Target, cytochrome c from Hyphomicrobiales: MNFTKTVAAAAIILATAAGAFAHSGAKGVVKERMELMKDIARQMKIVGGMVKGEAQFDAGAMSRAALAIASHADEIPQYFPEGSLEAPSEALPVIWKDWDTFLELTDDFQEKAIALSKSAASATDVAAIRPQFLELGKTCSTCHREFRKAD

Starting binder, a 90-residue minibinder: MEELFEFFEEKLEQLQNGEITEDEFRREMFRELIEQHRRYPNDERIQEVLEEMIRVLRVLGYEELKNAILLFYLEVRLYQRRQRRRNRRQ

Backbone model:
Amino acid sequence: MNFTKTVAAAAIILATAAGAFAHSGAKGVVKERMELMKDIARQMKIVGGMVKGEAQFDAGAMSRAALAIASHADEIPQYFPEGSLEAPSEALPVIWKDWDTFLELTDDFQEKAIALSKSAASATDVAAIRPQFLELGKTCSTCHREFRKAD
Amino acid sequence: MEELFEFFEEKLEQLQNGEITEDEFRREMFRELIEQHRRYPNDERIQEVLEEMIRVLRVLGYEELKNAILLFYLEVRLYQRRQRRRNRRQ
């Protein structure tokens, strides 16, 4: 079933599921975005291992990992419906006051992941990629500093 | 949006089912890529992805084409979100 045909079916399913899942669904989105961030971290580790020389450079593998990161980044905003702050969420409520800033950081992250995927596909030397990986990582830190609870 | 992805999946299914030939698949994909090229004339990143799709289409690398279509989709979504924010700030 392709994604556009699923929209009509999803509307029917959502109508019935909303009645059944109202009390348990609120925690579900927090869990799903935690899994999304875990997947992003896994892909960042794959790229970082090659950049640091801990794994052999494989241009195809790096390109695919960066593409996965870009695809996950595109999904980030839909996992932050307003009010999704249930434990164990570490998200700050300021996300929805500064929603456009949050989106700009998410878009910057996606843009940098796309650029990395394209650069890696044609790269023969990981040294040329290292600056792009570092800039991508700074985007993670910037978003977490602004929108995630401090220790 | 999702329109290119749906178009690609539809045409790939038709090719796999024997409903169209490889030459017909290339022609239909190329026509659609030209239309998308005209739709986004001023975004360098979208144009780069469209050019890559044309290159990959010539050799019928289906996995590479699928990846290029995903890149195009992600670039268009990024472009559209930035346009909507720009319009709201004016």

The site lay on a helical face of the target, where a nonpolar patch formed by L67, A70 and I114 adjoined K118 and an acidic stretch comprising D74, D100, E104, D107 and E111. The starting binder met it mainly through helix 4, with leucines over the patch and arginines along the acids. All structures were computed, and every binding outcome is a prediction from the modeled interface, not a measurement. Each trial was built on and compared with the best design so far, called the reference. Edits always name binder residues.

Trial 1 combined R45L, L70F, L78F and R88M. The two arginines had formed salt bridges with target E111 and D100, respectively, while L70 lay against target L67, and L78 against target D107 and E111. The set was computed to be unfavorable. F70 additionally reached target S71 and F78 reached target Q110, but L45 and M88 made no lasting contact, and binder E48 lost its bridge to target K118. The extra aromatic packing may not have repaid the lost ion pairs.

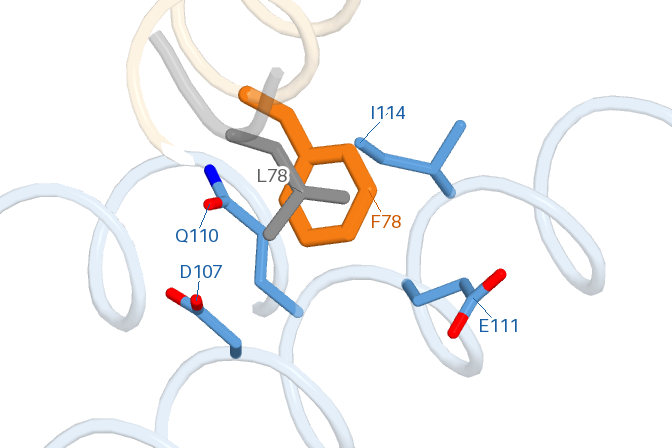
L78F beside target D107, Q110, E111 and I114, with the old side chain gray, the new one orange and target residues blue. Each close-up shows one of several predicted models, with close polar atoms joined by dashes; the description keeps to bonds found in a majority of the models.

In trial 2 the edits were L71K, R82E, R85H and R89Y. L71 had touched target L67 and I114, and the arginines had paired with target E111, D107 and E104, in that order. Together they were predicted to be tolerated, without gain, so the reference stood. In a shifted pose, K71 packed against target L67 and K118, H85 and Y89 only grazed the target, and E82 sat near the like-charged target E111. The contacts did not explain why losing several salt bridges cost so little.

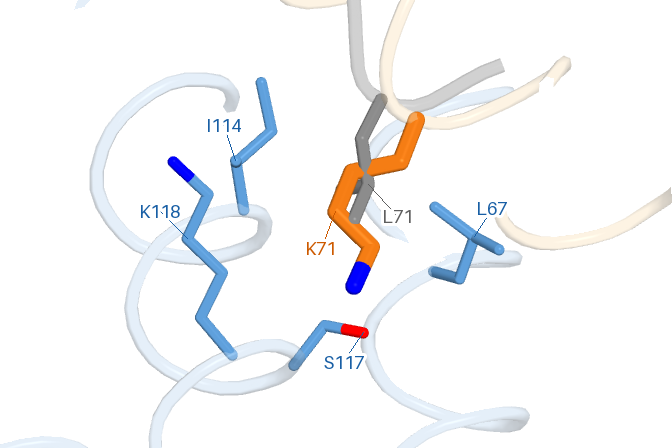
L71K with target L67, I114, S117 and K118.

Trial 3 tested L74K alone. The leucine had rested on target A70, S71 and D74, with a backbone hydrogen bond to target Q110. By the model, the variant was far less likely to bind, and it could not be placed on the target with confidence. Despite the nearby aspartate, this central position probably suited a nonpolar side chain, since burying a charge means stripping away its water.

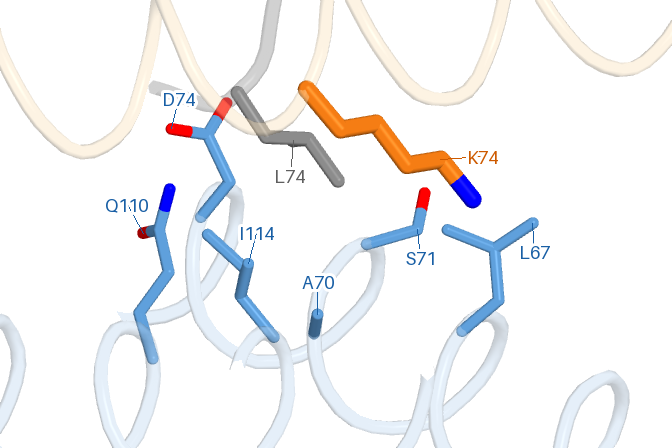
L74K, overlaid on the reference pose, among target L67, A70, S71, D74, Q110 and I114.

Trial 4 introduced R85I, replacing an arginine that lay along target D100, L103 and E104 and bridged to target D107. The edit was predicted to stabilize the complex and became the reference. I85 kept the packing without the bridge. The binder shifted, bringing its R82 against target D107 while its R45 and E48 lost their ion pairs. A compact hydrophobic group may have fitted well beside target L103, although the movement made the cause uncertain.

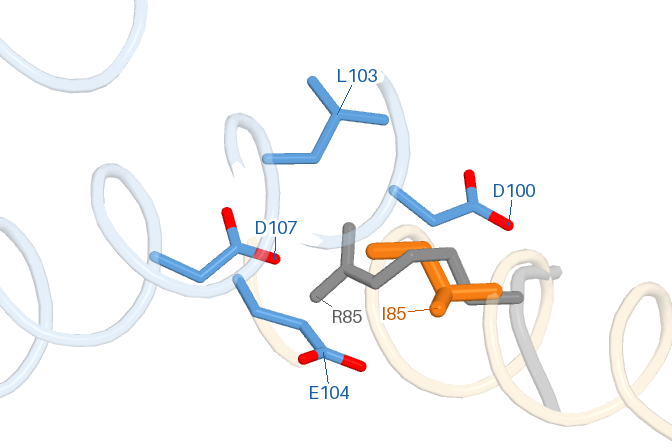
R85I facing target D100, L103, E104 and D107.

Binder E75, which touched target I114 and paired with target K118, was changed in trial 5 by E75N. This was predicted to be damaging. The asparagine still met the isoleucine but could form no salt bridge, suggesting that the negative charge had been useful here.

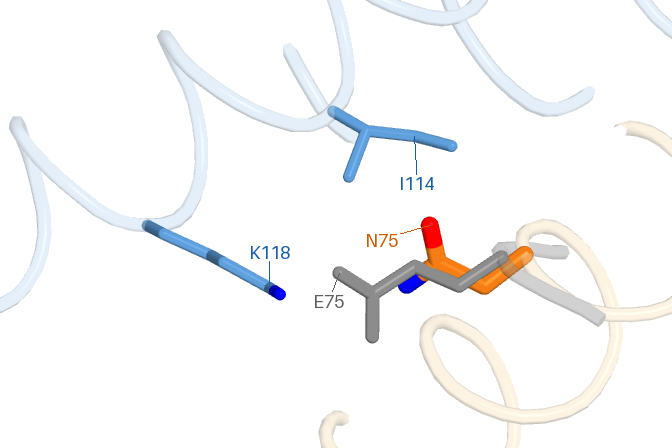
E75N next to target I114 and K118.

Trial 6 made the edit Q36E in helix 2, at a residue with no persistent target contact. It was computed to be favorable and was carried forward. E36 did not engage the target either, so the contacts offered no explanation, and any effect was presumably indirect.

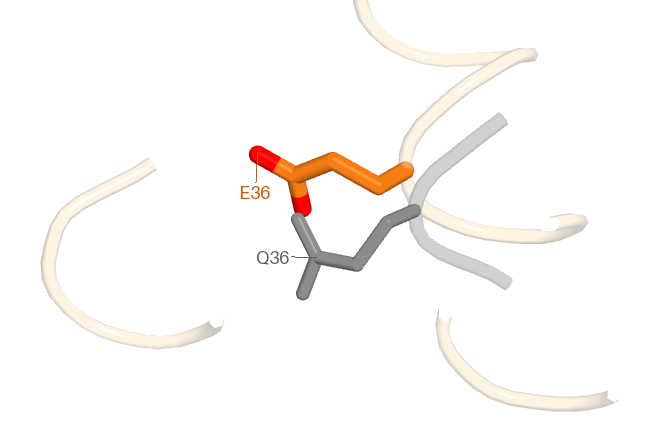
Q36E, with no target residue near enough to be drawn.

Trial 7 brought together E9V, L71T, R77Y and R81Y. Binder E9 had touched target V7, and L71 target L67 and I114. Both arginines had bridged to target D74, with R81 also binding target D107 and Q110. The combination was predicted to destabilize the complex severely, and no reliable binding mode emerged. Tyrosines cannot replace the charge that complemented the aspartates, a plausible cause, but the smaller, polar T71 or the helix 1 edit could also have contributed.

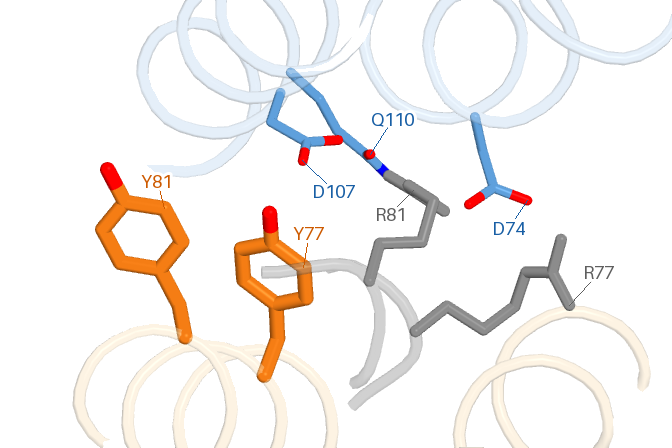
R81Y and R77Y, overlaid on the reference pose, with target D74, D107 and Q110.

In trial 8, N67D altered a binder residue that leaned on target L67. It was computed to be neutral and was not retained. The aspartate made the same contact, so size may have mattered more than charge at this edge of the patch.

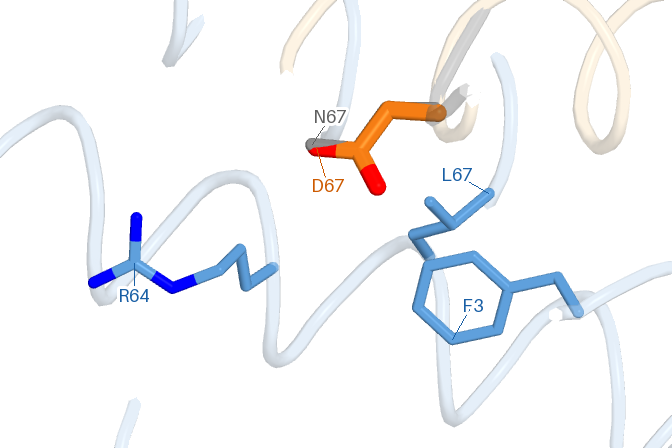
N67D near target F3, R64 and L67.

Trial 9 comprised L70W, L78S, R82N and R89H. L70 had contacted target L67, L78 and R82 had both lain on target D107 and E111, and R82 and R89 had bridged to target E111 and E104, respectively. The model made this variant much less likely to bind. The pose moved, with W70 extending to target F3, S78 hydrogen bonding to target D107, H89 doing so to target D100, and N82 scarcely reaching the surface. The new hydrogen bonds were perhaps poor substitutes for leucine packing and two ion pairs.

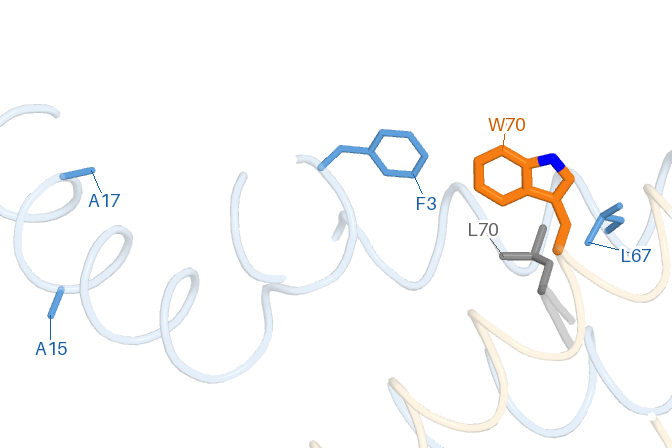
L70W with target F3, A15, A17 and L67.

Trial 10 examined R82N by itself, at the arginine spanning target D107 and E111. The edit was predicted to destabilize the complex. N82 merely brushed target D107, and in the shifted pose binder I85 left target D100. Lost reach and charge were the likely reasons, though the tolerated set containing R82E in trial 2 showed that the need for arginine depended on context.

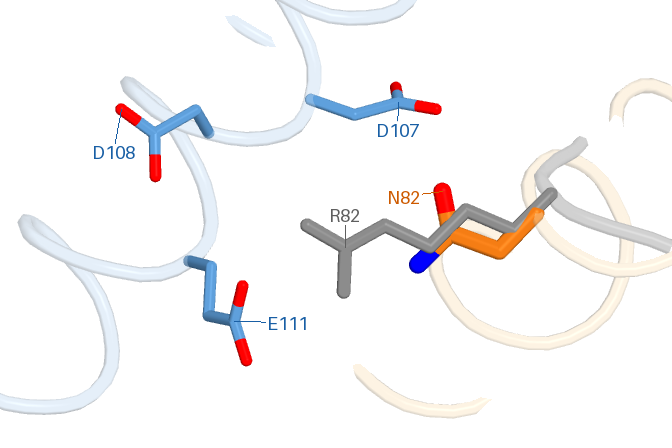
R82N opposite target D107, D108 and E111.

Trial 11 applied L12Y to a helix 1 leucine in marginal contact with target V7. The result was computed to be unfavorable. The tyrosine did settle against target T4, so an added contact was no guarantee of improvement, and the reason for the decline was unclear.

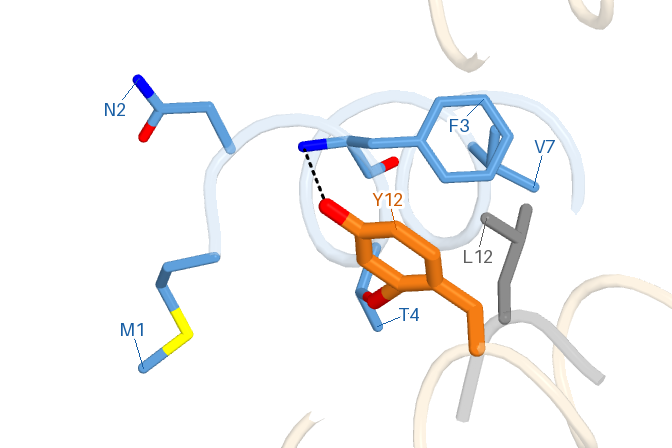
L12Y beside target M1, N2, F3, T4 and V7.

Trial 12 joined E10D, E13D, L78W and I85T. Neither glutamate had engaged the target consistently, whereas L78 had packed against target D107 and E111, and I85 against target D100, L103 and E104. This variant was less likely to bind, by the model. W78 added contact with target I114 and a hydrogen bond to the backbone of target D107, and D13 grazed target T6. However, the binder moved, T85 disengaged, and binder R88 lost its bridge to target D100. Weakening that end of helix 4 may have outweighed the gains.

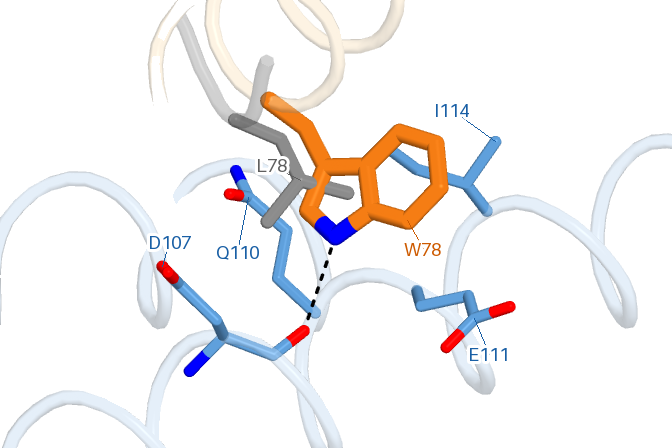
L78W with target D107, Q110, E111 and I114.

The edits in trial 13 were E13N, N67H, L70V and L78D. Binder E13 had no regular partner, N67 and L70 both touched target L67, and L78 lay on target D107 and E111. They were predicted to be highly damaging, leaving no trustworthy pose. An aspartate between two target acids would be expected to repel them, and valine offers less packing surface than leucine, but no edit could be singled out.

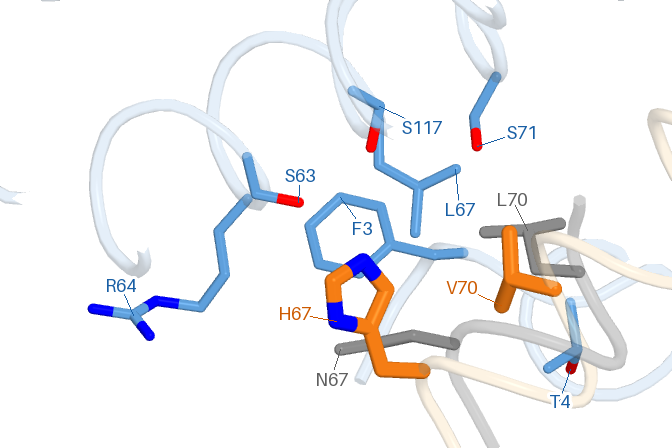
L70V and N67H with nearby target residues, including F3, R64, L67 and S71.

Trial 14 tested L74Q at the leucine seated on target A70, S71 and D74. It was predicted to be damaging. Q74 kept the first two contacts, reached target I114 and hydrogen bonded to target Q110, but packing by binder N67 and I85 diminished. As with lysine, the polar group probably suited this enclosed spot less well than leucine did.

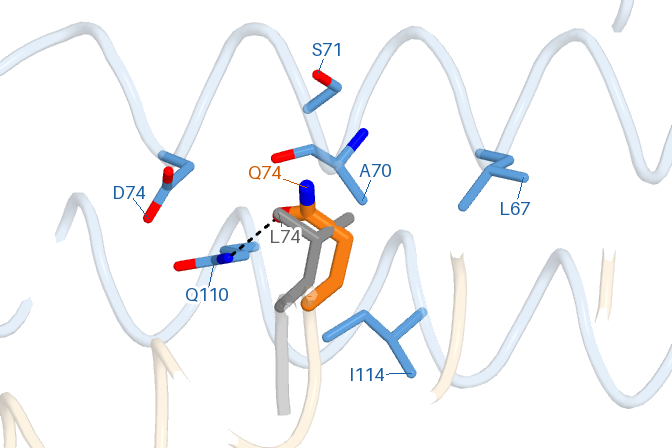
L74Q among target L67, A70, S71, D74, Q110 and I114.

Trial 15 combined V49I, V56A, N67D and I85R. The helix 3 valines had no sustained target contact, N67 touched target L67, and I85 touched target D100, L103 and E104. The set was predicted to be advantageous and became the reference. I49 and A56 stayed out of the interface, D67 kept its contact, and the restored R85 lay on target L103 and bridged to target D107. As the pose shifted, binder E52 paired with target K118 and binder E9 met target N2 and F3. Because N67D alone had been neutral and isoleucine had earlier outperformed arginine, the helix 3 edits may have helped reposition the binder, but they were never isolated.

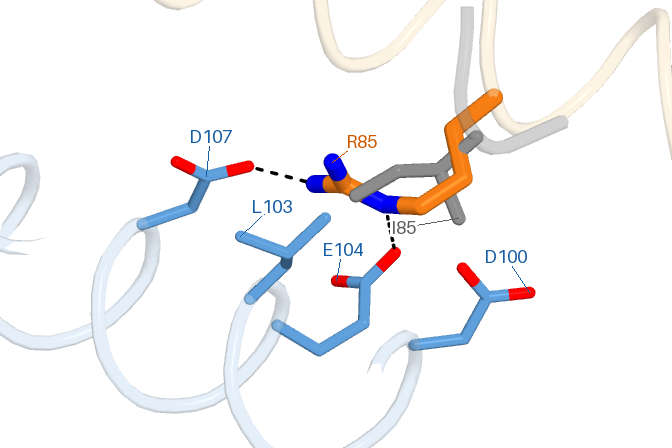
I85R facing target D100, L103, E104 and D107.

Trial 16 introduced E2L, E52W, R77Y and L78R. Binder E2 had touched target M1, E52 and R77 had paired with target K118 and D74, respectively, and L78 had covered target D107 and E111. The combination was computed to be strongly unfavorable. In an altered pose, R78 bridged to target D107 and hydrogen bonded to target Q110, and W52 packed against target K118, while L2 and Y77 made only glancing contacts. The new polar links may have failed to offset two lost salt bridges and the loss of the leucine.

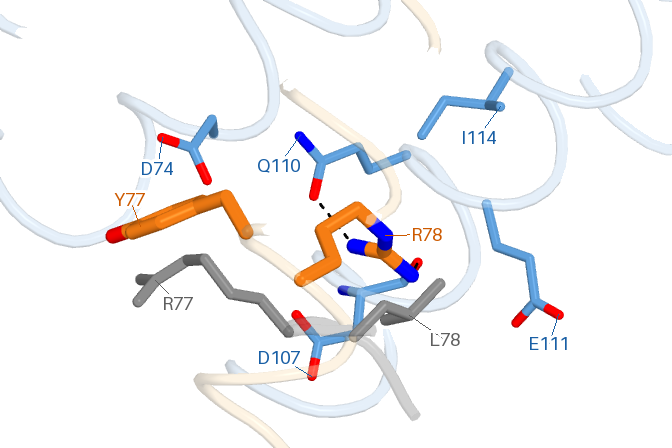
L78R and R77Y with target D74, D107, Q110, E111 and I114.

Trial 17 consisted of E6D, E9D, I69L and L74A. Binder E6 had no steady partner, E9 touched target N2 and F3 and hydrogen bonded to target T6, I69 met target V7, and L74 sat on target A70, S71 and D74. These edits were predicted to destabilize the complex. The pose changed, D6, D9 and L69 had no stable contacts, and A74 touched only target I114. Binder F5 and Y73 also left target F3. Shortening residues 9 and 74 plausibly loosened both the N-terminal contacts and the central packing.

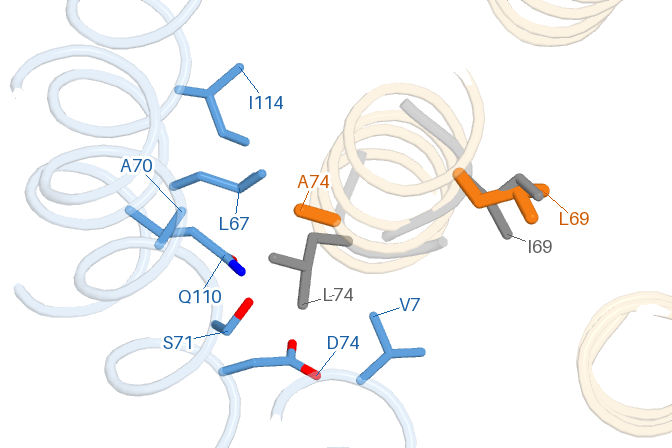
L74A and I69L with target residues including V7, A70, S71, D74 and I114.

The best design overall came from trial 15: MEELFEFFEEKLEQLQNGEITEDEFRREMFRELIEEHRRYPNDERIQEILEEMIRALRVLGYEELKDAILLFYLEVRLYQRRQRRRNRRQ

It differed from the start by Q36E, V49I, V56A and N67D, position 85 having returned to arginine. By the model it was far more likely to bind than the starting design, and its predicted interface was confident.

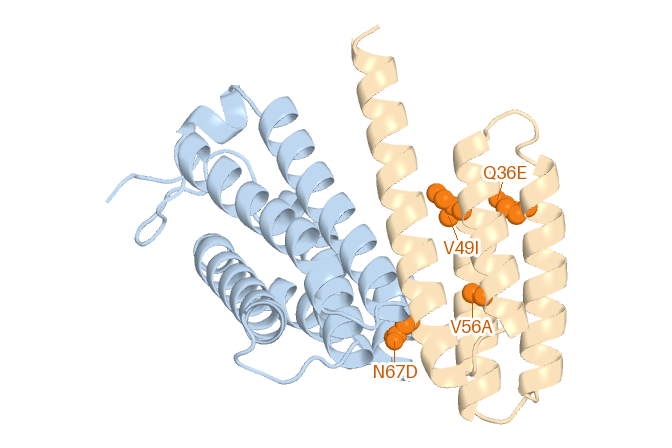
The final complex, with the target pale blue, the binder pale orange and side chains that differ from the start as orange spheres.

Overall, the predictions favored a helix 4 with a nonpolar center and charged flanks. Binder L70, L71 and L74 covered the patch around target L67, A70 and I114, with the clearest preference at position 74, where lysine and glutamine each fared worse. Leucine also appeared suitable at 78, although its replacements were tested only in combinations. Arginines at binder 77, 81, 82, 88 and 89 matched the target's acidic stretch, and position 85 accepted arginine or isoleucine against target L103, depending on context. Target K118 was met by binder glutamates 75 and 52, while binder F5, F8, E9, L12, I69 and Y73 held the target's N-terminal segment. The predictions argued against polar or charged residues at 74, short neutral amides at 75 or 82, and sets of edits that traded arginines 77 and 81 for tyrosine or added aromatic bulk at the expense of salt bridges.